The target was Vps28 from baker's yeast (vacuolar protein sorting-associated protein 28), a subunit of the ESCRT-I membrane-trafficking complex. The stretch used may be only one domain of it.

Target sequence: HHHMFNAKYVAEATGNFITVMDALKLNYNAKDQLHPLLAELLISINRVTRDDFENRSKLIDWIVRINKLSIGDTLTETQIRELLFDLELAYKSFYALLD

The binder was a 94-residue minibinder, a small bundle of helices.

Starting binder sequence: SLREALREARRALREVERALARGGPEATLVTLRRQRESHIESLKRYIRAPIEIIERFRRAGQLDRRTLRAVLEVFRDKVRRRIQLGRGAIRRAQ

This is the structural model for those sequences.
């Protein structure tokens, strides 16, 4: 029995993926800048589906890592590149799930 | 509007490319060029994504007018936030 995806929720999650990736490309690296964006992304993904997809767990890992940062802490340039790479793969996998 | 944002971004990229051609500070200008190119690609994603979502749901027979409007409104809001995010980044660089 296959559930149809909600188009509004898909749009929200898709837009949130793009927003987080853009923030990283614009060199946003602080906890207080990235945490709200990642949290909003994870919440919007959860509204779309309970199914796993490649790199979904890595996004959860990233928000846990960022939560452990102190106020004023930033991600390193290497961590930003790693997070962006993980997000790009999660985005492709999420989009493939919609087929 | 998103078209205005894209035109502005392309104009800014051309200015960086002209500065590179004139022999300006290469390390700084190469970084700016990459940033401008990434920004343009991001704006293109905001244009393409709602179209792709709408087409996908249309093919599945799952698209009606209410759903179409909801998708477009979501992306209109995301675009507004994206423009604000870009301006914040410019202010921090100053």
């Amino acid at each position: 029995h296959h559930h149809m995806f909600n188009a509004k929720y898909v749009a929200e999650a898709t837009g949130n993926f793009i927003t987080v990736m853009d923030a990283l490309k614009l060199n946003y690296n602080a906890k207080d800048q990235l945490h709200p964006l990642l949290a909003e992304l994870l919440i919007s993904i959860n509204r779309v589906t309970r199914d796993d997809f490649e790199n979904r767990s890595k996004l959860i890992d990233w928000i846990v890592r960022i939560n452990k940062l102190s106020i004023g802490d930033t991600l390193t340039e290497t961590q930003i590149r790693e997070l962006l790479f993980d997000l790009e793969l999660a985005y492709k996998s999420f989009y493939a799930l919609l087929d | 509007s998103l078209r205005e944002a894209l035109r502005e971004a392309r104009r800014a990229l051309r200015e960086v490319e002209r500065a590179l051609a004139r022999g300006g500070p290469e390390a700084t200008l190469v970084t700016l060029r990459r940033q401008r190119e990434s920004h343009i690609e991001s704006l293109k994603r905001y244009i393409r994504a709602p179209i792709e979502i709408i087409e996908r749901f249309r093919r599945a027979g799952q698209l009606d007018r209410r759903t179409l409007r909801a998708v477009l409104e979501v992306f209109r809001d995301k675009v507004r936030r994206r423009i604000q995010l870009g301006r914040g980044a410019i202010r921090r660089a100053q």

The site lay mostly on target helices. One face ran from A7 to N16 and on through I18, D22 and L26; E40 sat to one side, and E88, Y91, Y95 and L98 came from the last helix. Loop residues M4, F5, N27 and Y28 lined the edges. The surface was mixed: greasy patches around V10, A11, I18 and L26, with acidic residues E12, D22, E40 and E88 among them. The starting binder met it mainly with its third and fourth helices.

Structures and binding verdicts alike were computed, never measured. Each mutant was compared with the parent sequence, meaning the best design so far, which changed only when a mutant was predicted to beat it.

## Mutant Q35G

This swap replaced Q35, on the binder's second helix, with glycine. The binding call was a prediction of no real change, so the parent sequence stayed. Neither Q35 nor G35 had a steady contact with the target, which probably explains the flat result. Elsewhere, binder Q62 traded its packing against target M4 for an H-bond to the backbone of H3.

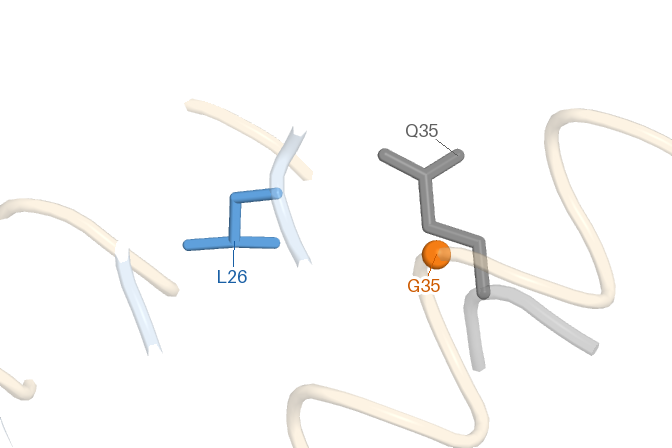
Close-up of Q35G near target L26, with the old side chain in gray, the new one in orange and the target in blue. Throughout, dashed lines are the polar contacts of just the one model drawn; the text goes by what most predictions agree on, which may be fewer bonds.

## Mutant Y46Q/Q62I

Two swaps were made, Y46Q on helix 3 and Q62I in a loop. Seemingly, the mutant's affinity was much lower than the parent's, as modelled, and it was dropped. Y46 had packed against target I18 and H-bonded to T19, through both its side chain and its backbone. Q46 only grazed D22. I62 still packed against M4, as Q62 had. Binder E52 also lost its H-bond to Y95, and I53 its packing on V10 and A11. Polar glutamine was probably a poor partner for greasy I18, though the swaps were not separated.

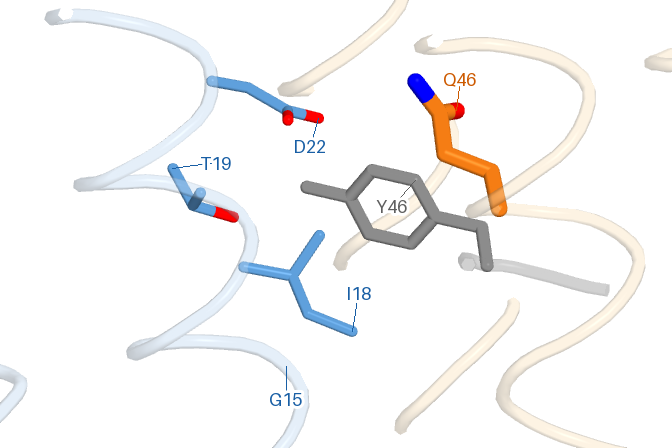
Close-up of Y46Q with target residues G15, I18, T19 and D22.

## Mutant A49M

This swap enlarged A49, on helix 3, to methionine. Against the target, the mutant was predicted to perform on par with the parent sequence, which was kept. A49 had only brushed T14, I18 and Y91; M49 packed against all three and Y95 as well. Binder F75 lost its contact with T14. The added contact brought no predicted gain, and the contacts do not say why.

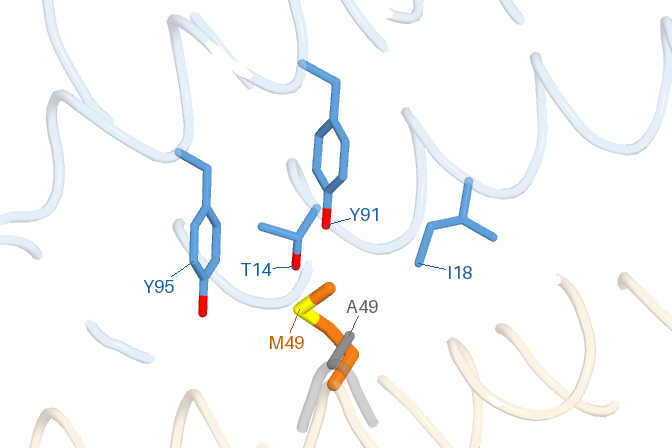
Close-up of A49M with target residues T14, I18, Y91 and Y95.

## Mutant F57L/L85Y/R92K

Three swaps were made: F57L on helix 3, and L85Y and R92K on helix 4. Together they were expected to leave a much weaker binder, and the parent sequence stayed. In the parent, F57 filled a patch formed by F5, N6, A7 and V10. L85 packed on A23, L26 and Y28, with a backbone H-bond to Y28, and R92 packed on and H-bonded to Y28. The model gave no trustworthy placement for the mutant, so its new contacts could not be read, nor the blame assigned to one swap.

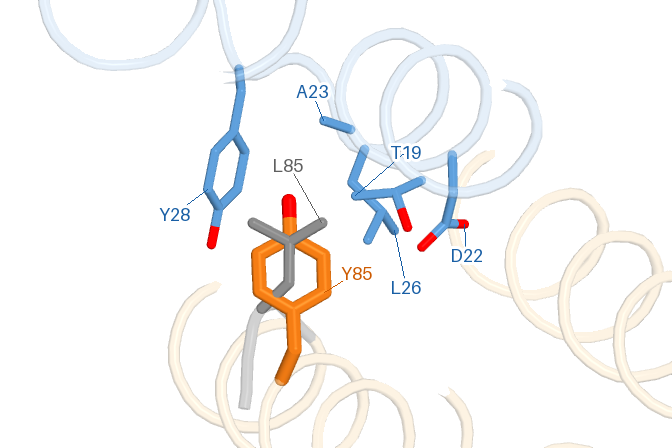
Close-up of L85Y with target residues T19, D22, A23, L26 and Y28.

## Mutant I53A/V74R

Here I53 on helix 3 became alanine and V74 on helix 4 became arginine. The predicted binding outlook was strongly negative, and the mutant was set aside. I53 had packed against V10, A11 and T14, and V74 against K8, A11 and E12. Again the docked arrangement was too uncertain to read. A smaller side chain at 53 and a charged one at 74, close to K8, were both plausible causes.

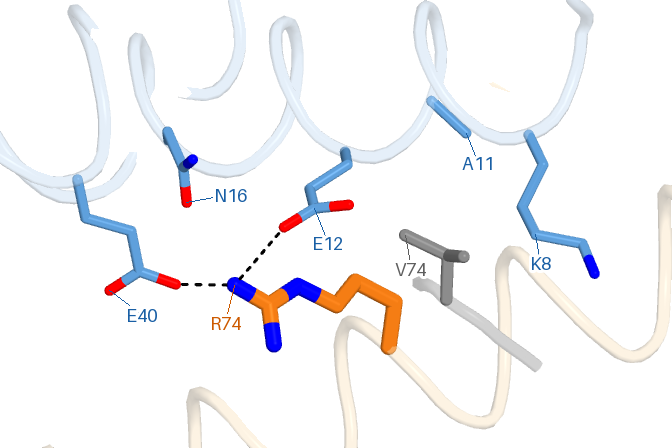
Close-up of V74R with target residues K8, A11, E12, N16 and E40.

## Mutant A70W/L85G

Both swaps were on helix 4: A70W and L85G. The binding call was a prediction of much weaker binding than the parent sequence, which was retained. W70 still packed against K8, as A70 had. G85 lost every steady contact, where L85 had covered A23, L26 and Y28. Binder Y46, I53 and R81 each lost a contact too, including R81's salt bridge with E40. Glycine has no side chain to cover a greasy patch, a likely part of the loss, but A70W was not tested alone.

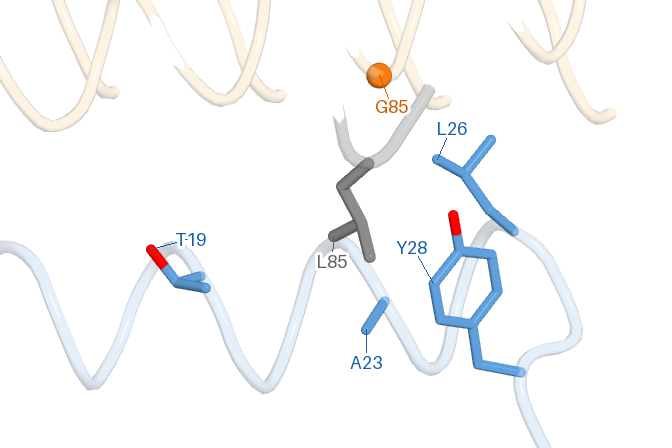
Close-up of L85G with target residues T19, A23, L26 and Y28.

## Mutant V74M/F75M/R82E

Three helix 4 swaps were combined: V74M, F75M and R82E. Seemingly, by the model's estimate, affinity fell far below that of the parent sequence, which stayed. M74 kept only E12 of V74's contacts. M75 lost F75's packing on A11, T14 and G15, and E82 lost R82's salt bridge with D22. The whole binder shifted, and R45 left E88 to pair with D22 instead. Reversing the charge opposite acidic D22 probably hurt, but its share could not be isolated.

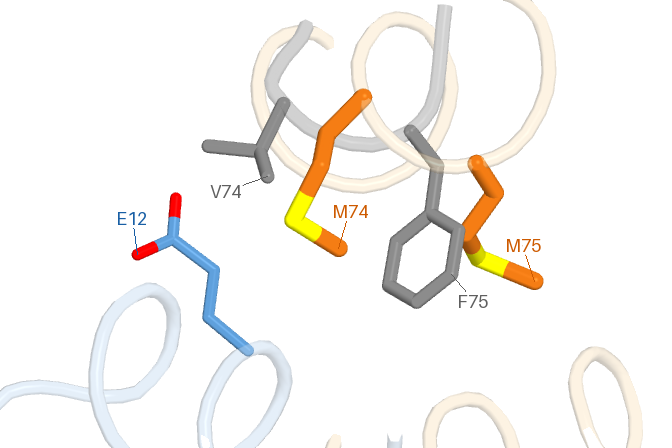
Close-up of V74M and F75M with target E12, the old binder laid onto the new pose.

## Mutant S42L/E52K/F57Y

Three helix 3 swaps were made: S42L, E52K and F57Y. Against the target, the mutant was predicted to perform about as well as the parent sequence, which was not replaced. S42's H-bond to D22 gave way to packing of L42 on I18 and D22. E52's H-bond to Y95 became packing by K52. Y57 kept A7, met M4 and H-bonded to the backbone of F5, but lost N6 and V10. Tyrosine keeps an aromatic ring, which may be why position 57 tolerated it here.

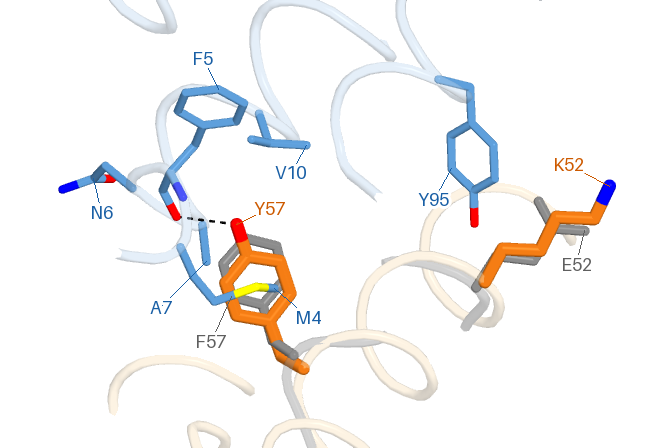
Close-up of F57Y and E52K with target residues M4, F5, N6, A7, V10 and Y95.

## Mutant E52Q/I53M

Two neighboring helix 3 residues were changed, E52Q and I53M. The pair was expected to leave a weaker binder, so the parent sequence stayed. Yet Q52 kept the H-bond to Y95, and M53 still packed on V10, A11 and T14. The only listed loss was F75's contact with G15. The contacts do not account for the drop.

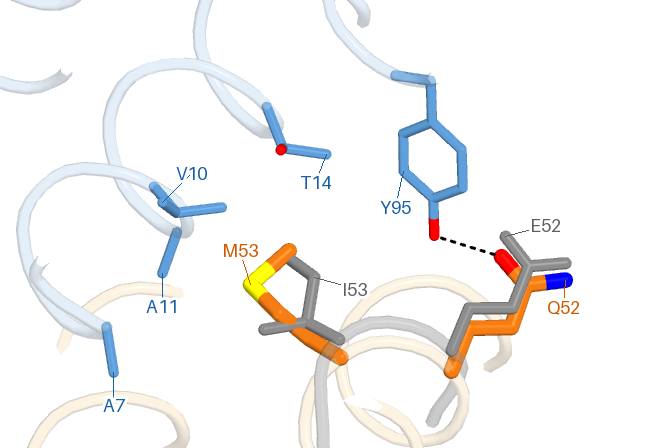
Close-up of I53M and E52Q with target residues A7, V10, A11, T14 and Y95.

## Mutant Y46L

This swap put leucine at position 46 on helix 3. The predicted binding outlook was positive, better than the parent sequence, and Y46L was carried forward. L46 kept the packing on I18 but gave up both H-bonds to T19. Binder R45 gained contact with M21, and R92 an H-bond to the backbone of N27. Nonpolar leucine probably suited I18 well enough that the T19 bonds were not missed.

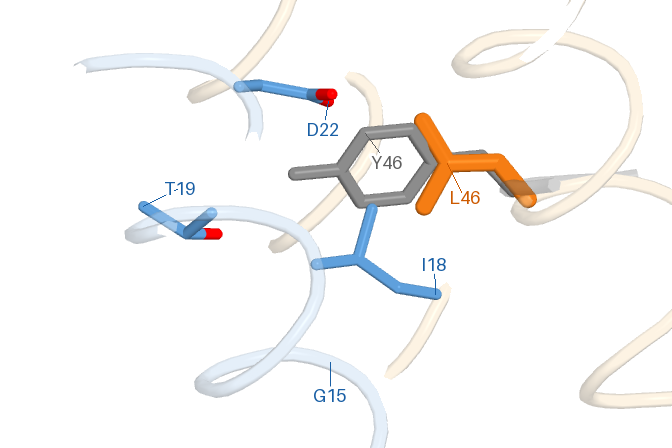
Close-up of Y46L with target residues G15, I18, T19 and D22.

## Mutant H39E/G86L/R87E

Three swaps were added to the new parent: H39E in a loop, and G86L and R87E on helix 4. The binding call was a predicted improvement, and all three were carried forward. Positions 39 and 87 had no steady target contact before or after. G86 had only skimmed L26, while L86 packed against it. K78 gained a salt bridge with E40, though R45, I53 and R82 each lost a packing contact. Leucine against leucine is a sensible greasy match, but the swaps were not tested apart.

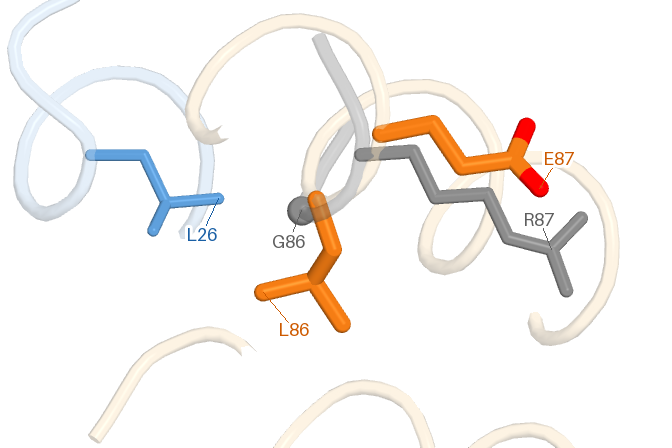
Close-up of G86L and R87E with target L26.

## Mutant L2K/L46N/A89S

The swaps were L2K on helix 1, L46N on helix 3 and A89S on helix 4. Seemingly, the mutant's affinity was lower than the parent's, as predicted, and it was dropped. K2 lost L2's slight touch on L26. N46 only grazed I18 and D22, where L46 had packed on I18. S89 kept both the packing on L26 and the backbone H-bond to Y28. As with glutamine earlier, a polar side chain facing I18 was a likely weakness, though not a proven one.

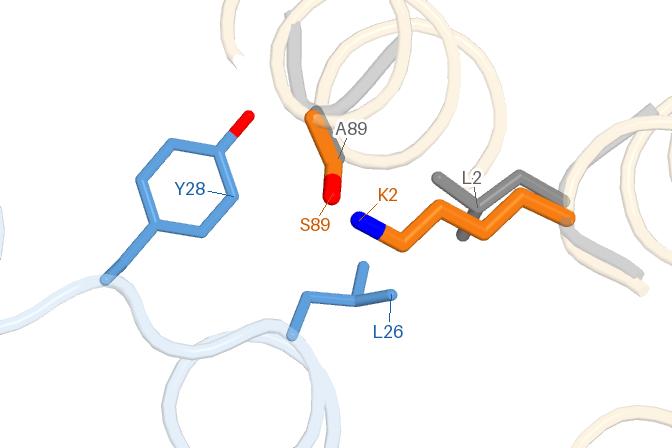
Close-up of A89S and L2K with target residues L26 and Y28.

## Mutant Q35G/F75L

Q35G returned, now joined by F75L on helix 4. Against the target, the mutant was predicted to perform better than the parent sequence, and both swaps were carried forward. Position 35 again made no steady contact. L75 lost F75's packing on A11 and T14. Binder A49, I53 and R56 gained contacts with T14, A7 and M4, while F57 and V71 lost some. Q35G alone had been neutral in an earlier parent, which hints at F75L, but the contacts do not settle the matter.

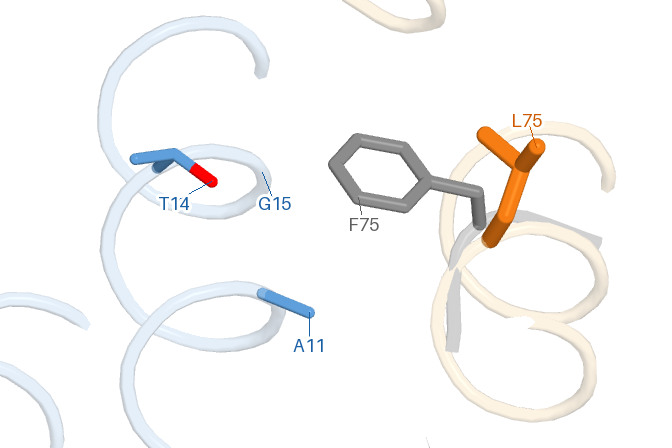
Close-up of F75L with target residues A11, T14 and G15.

## Mutant S42T

This swap changed S42, at the start of helix 3, to threonine. It was expected to leave an equally good binder, so the parent sequence stayed. S42 now only skimmed I18 and D22, and T42 packed against D22. So small a change at the rim probably mattered little.

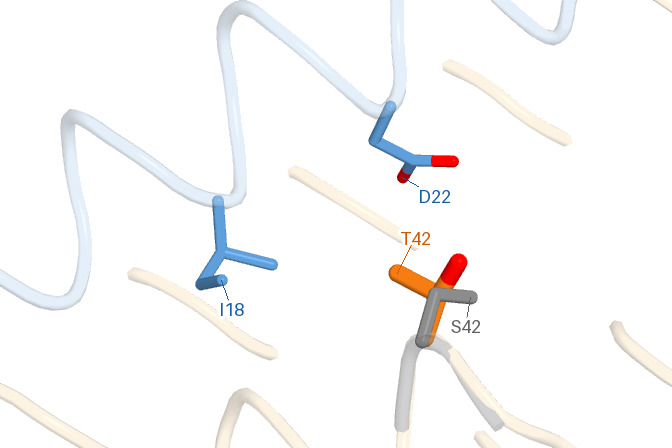
Close-up of S42T with target residues I18 and D22.

## Mutant S42Y

The same position took tyrosine. The predicted binding outlook was neutral, and the parent sequence was kept. Y42 packed on I18. R45 gained a salt bridge with D22 but lost Y91, E52 lost its packing on Y95, and R56 lost M4; F57 and V74 picked up F5 and K8. Gains and losses may have roughly cancelled.

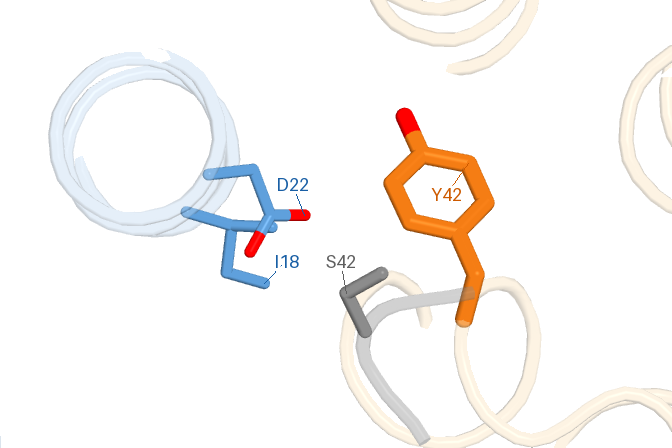
Close-up of S42Y with target residues I18 and D22.

## Mutant R45L

This swap replaced R45, on helix 3, with leucine. The binding call was a prediction of no change, and the parent sequence stayed. R45 had touched I18 and Y91 and formed a salt bridge with E88, but it also sat near K25, a like charge. L45 kept only I18. Losing an attraction and a repulsion together may explain the balance.

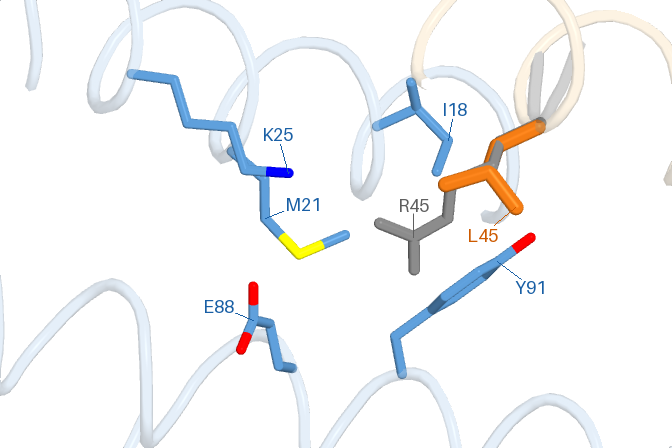
Close-up of R45L with target residues I18, M21, K25, E88 and Y91.

## Mutant Q62E/A89L

The swaps were Q62E in the loop and A89L on helix 4. Seemingly, affinity was lower than the parent's in the model, and the mutant was dropped. E62 lost Q62's packing on M4. L89 packed on both L26 and Y28, but the backbone H-bond to Y28 disappeared. R45, A49 and E52 also lost contacts. A charged residue suits greasy M4 poorly, one possible reason among several.

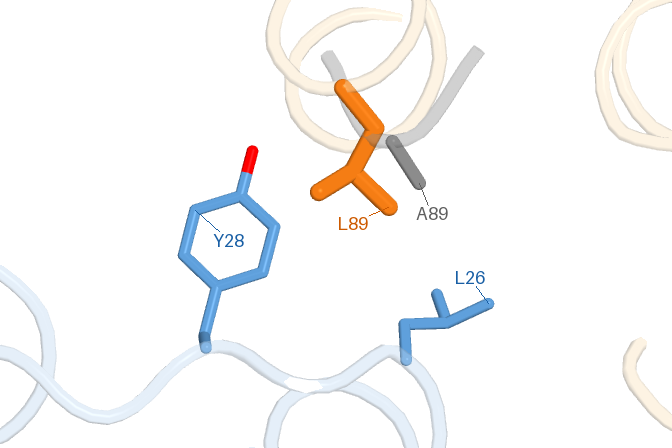
Close-up of A89L with target residues L26 and Y28.

## Mutant R56D/R82I

One arginine on each main helix was changed, R56D and R82I. Against the target, the mutant was predicted to perform on par with the parent sequence, which stayed. R56 had packed on M4 and H-bonded to the backbone of L98; D56 turned to H2 instead. R82's salt bridge with D22 became simple packing by I82. S42 gained an H-bond to D22, while F57 exchanged M4 for H3. New contacts may have offset the old, but the leading histidines look like a leftover tag, a doubtful foothold.

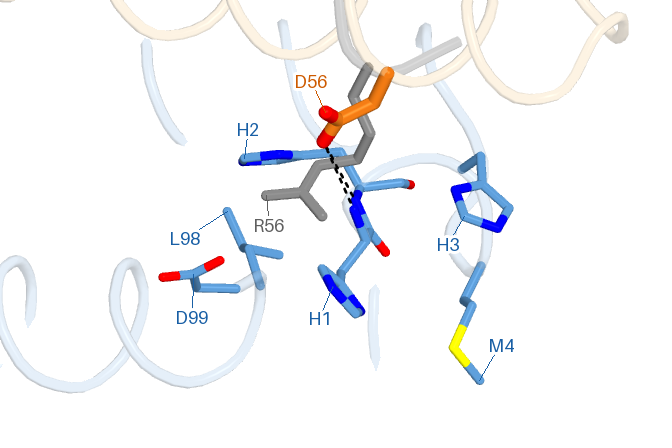
Close-up of R56D with target residues H1, H2, H3, M4, L98 and D99.

## Mutant R81Y

This swap put tyrosine at position 81 on helix 4. It was expected to leave an equally good binder, and the parent sequence stood. R81's salt bridge with E40 was lost, and Y81 packed on T19 and L37 instead. K78 had also bridged E40 in the parent, which may have softened the loss.

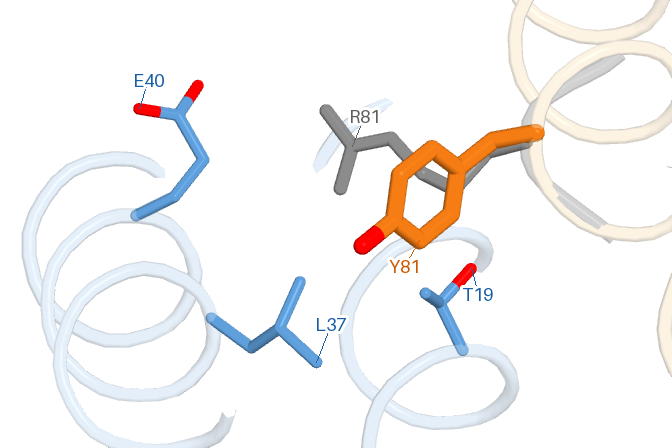
Close-up of R81Y with target residues T19, L37 and E40.

## The final sequence

The best design was therefore the parent left by Q35G/F75L. It differed from the start by Q35G, H39E, Y46L, F75L, G86L and R87E, and was predicted to bind far better than the starting sequence.

Final binder sequence: SLREALREARRALREVERALARGGPEATLVTLRRGRESEIESLKRLIRAPIEIIERFRRAGQLDRRTLRAVLEVLRDKVRRRIQLLEGAIRRAQ

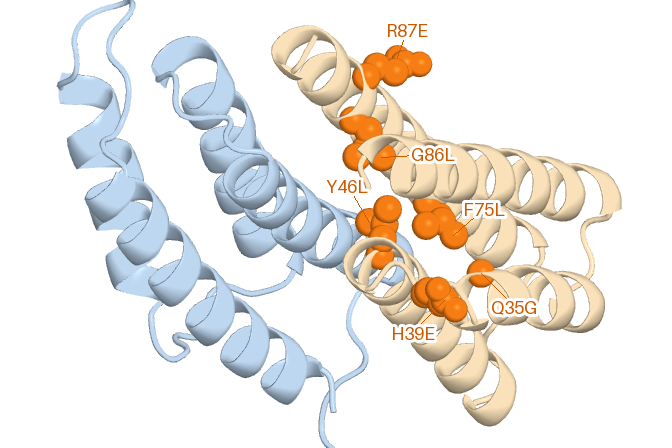
The whole final complex, with the target pale blue, the binder pale orange and the side chains that differ from the start shown as orange spheres.

## What this target wants from a binder

The predictions favored two binder helices lying across the target, with greasy side chains in the middle. Position 46 gave the clearest lesson: leucine against I18 was predicted to beat tyrosine, while mutants carrying glutamine or asparagine there fell behind, though those came with other swaps.

Around it, I53 faced A7, V10 and A11, V74 faced A11 and E12, and L85 covered A23 and Y28. Every mutant that changed one of these was predicted to be weaker, always in company, so keeping them is the cautious choice. Position 57 appeared to want an aromatic ring: tyrosine passed within a neutral mixture, leucine fell within a poor one. Leucines at 75 and 86 came with predicted gains, but only L86 gained a target contact, against L26.

Basic side chains suited the acidic spots. K78 bridged E12 and E40 throughout the final interface and was never tested. No single charge looked indispensable, however: R45L and R81Y were neutral, and R82I was neutral alongside R56D. An acidic residue at 82, facing D22, is better avoided, since R82E appeared in a much weaker mutant.

The rim was forgiving. Position 42 accepted threonine and tyrosine, and A49M added contact without predicted benefit. The predictions thus favor guarding the greasy center, matching charge where acids lie, and not judging a swap by its contacts alone.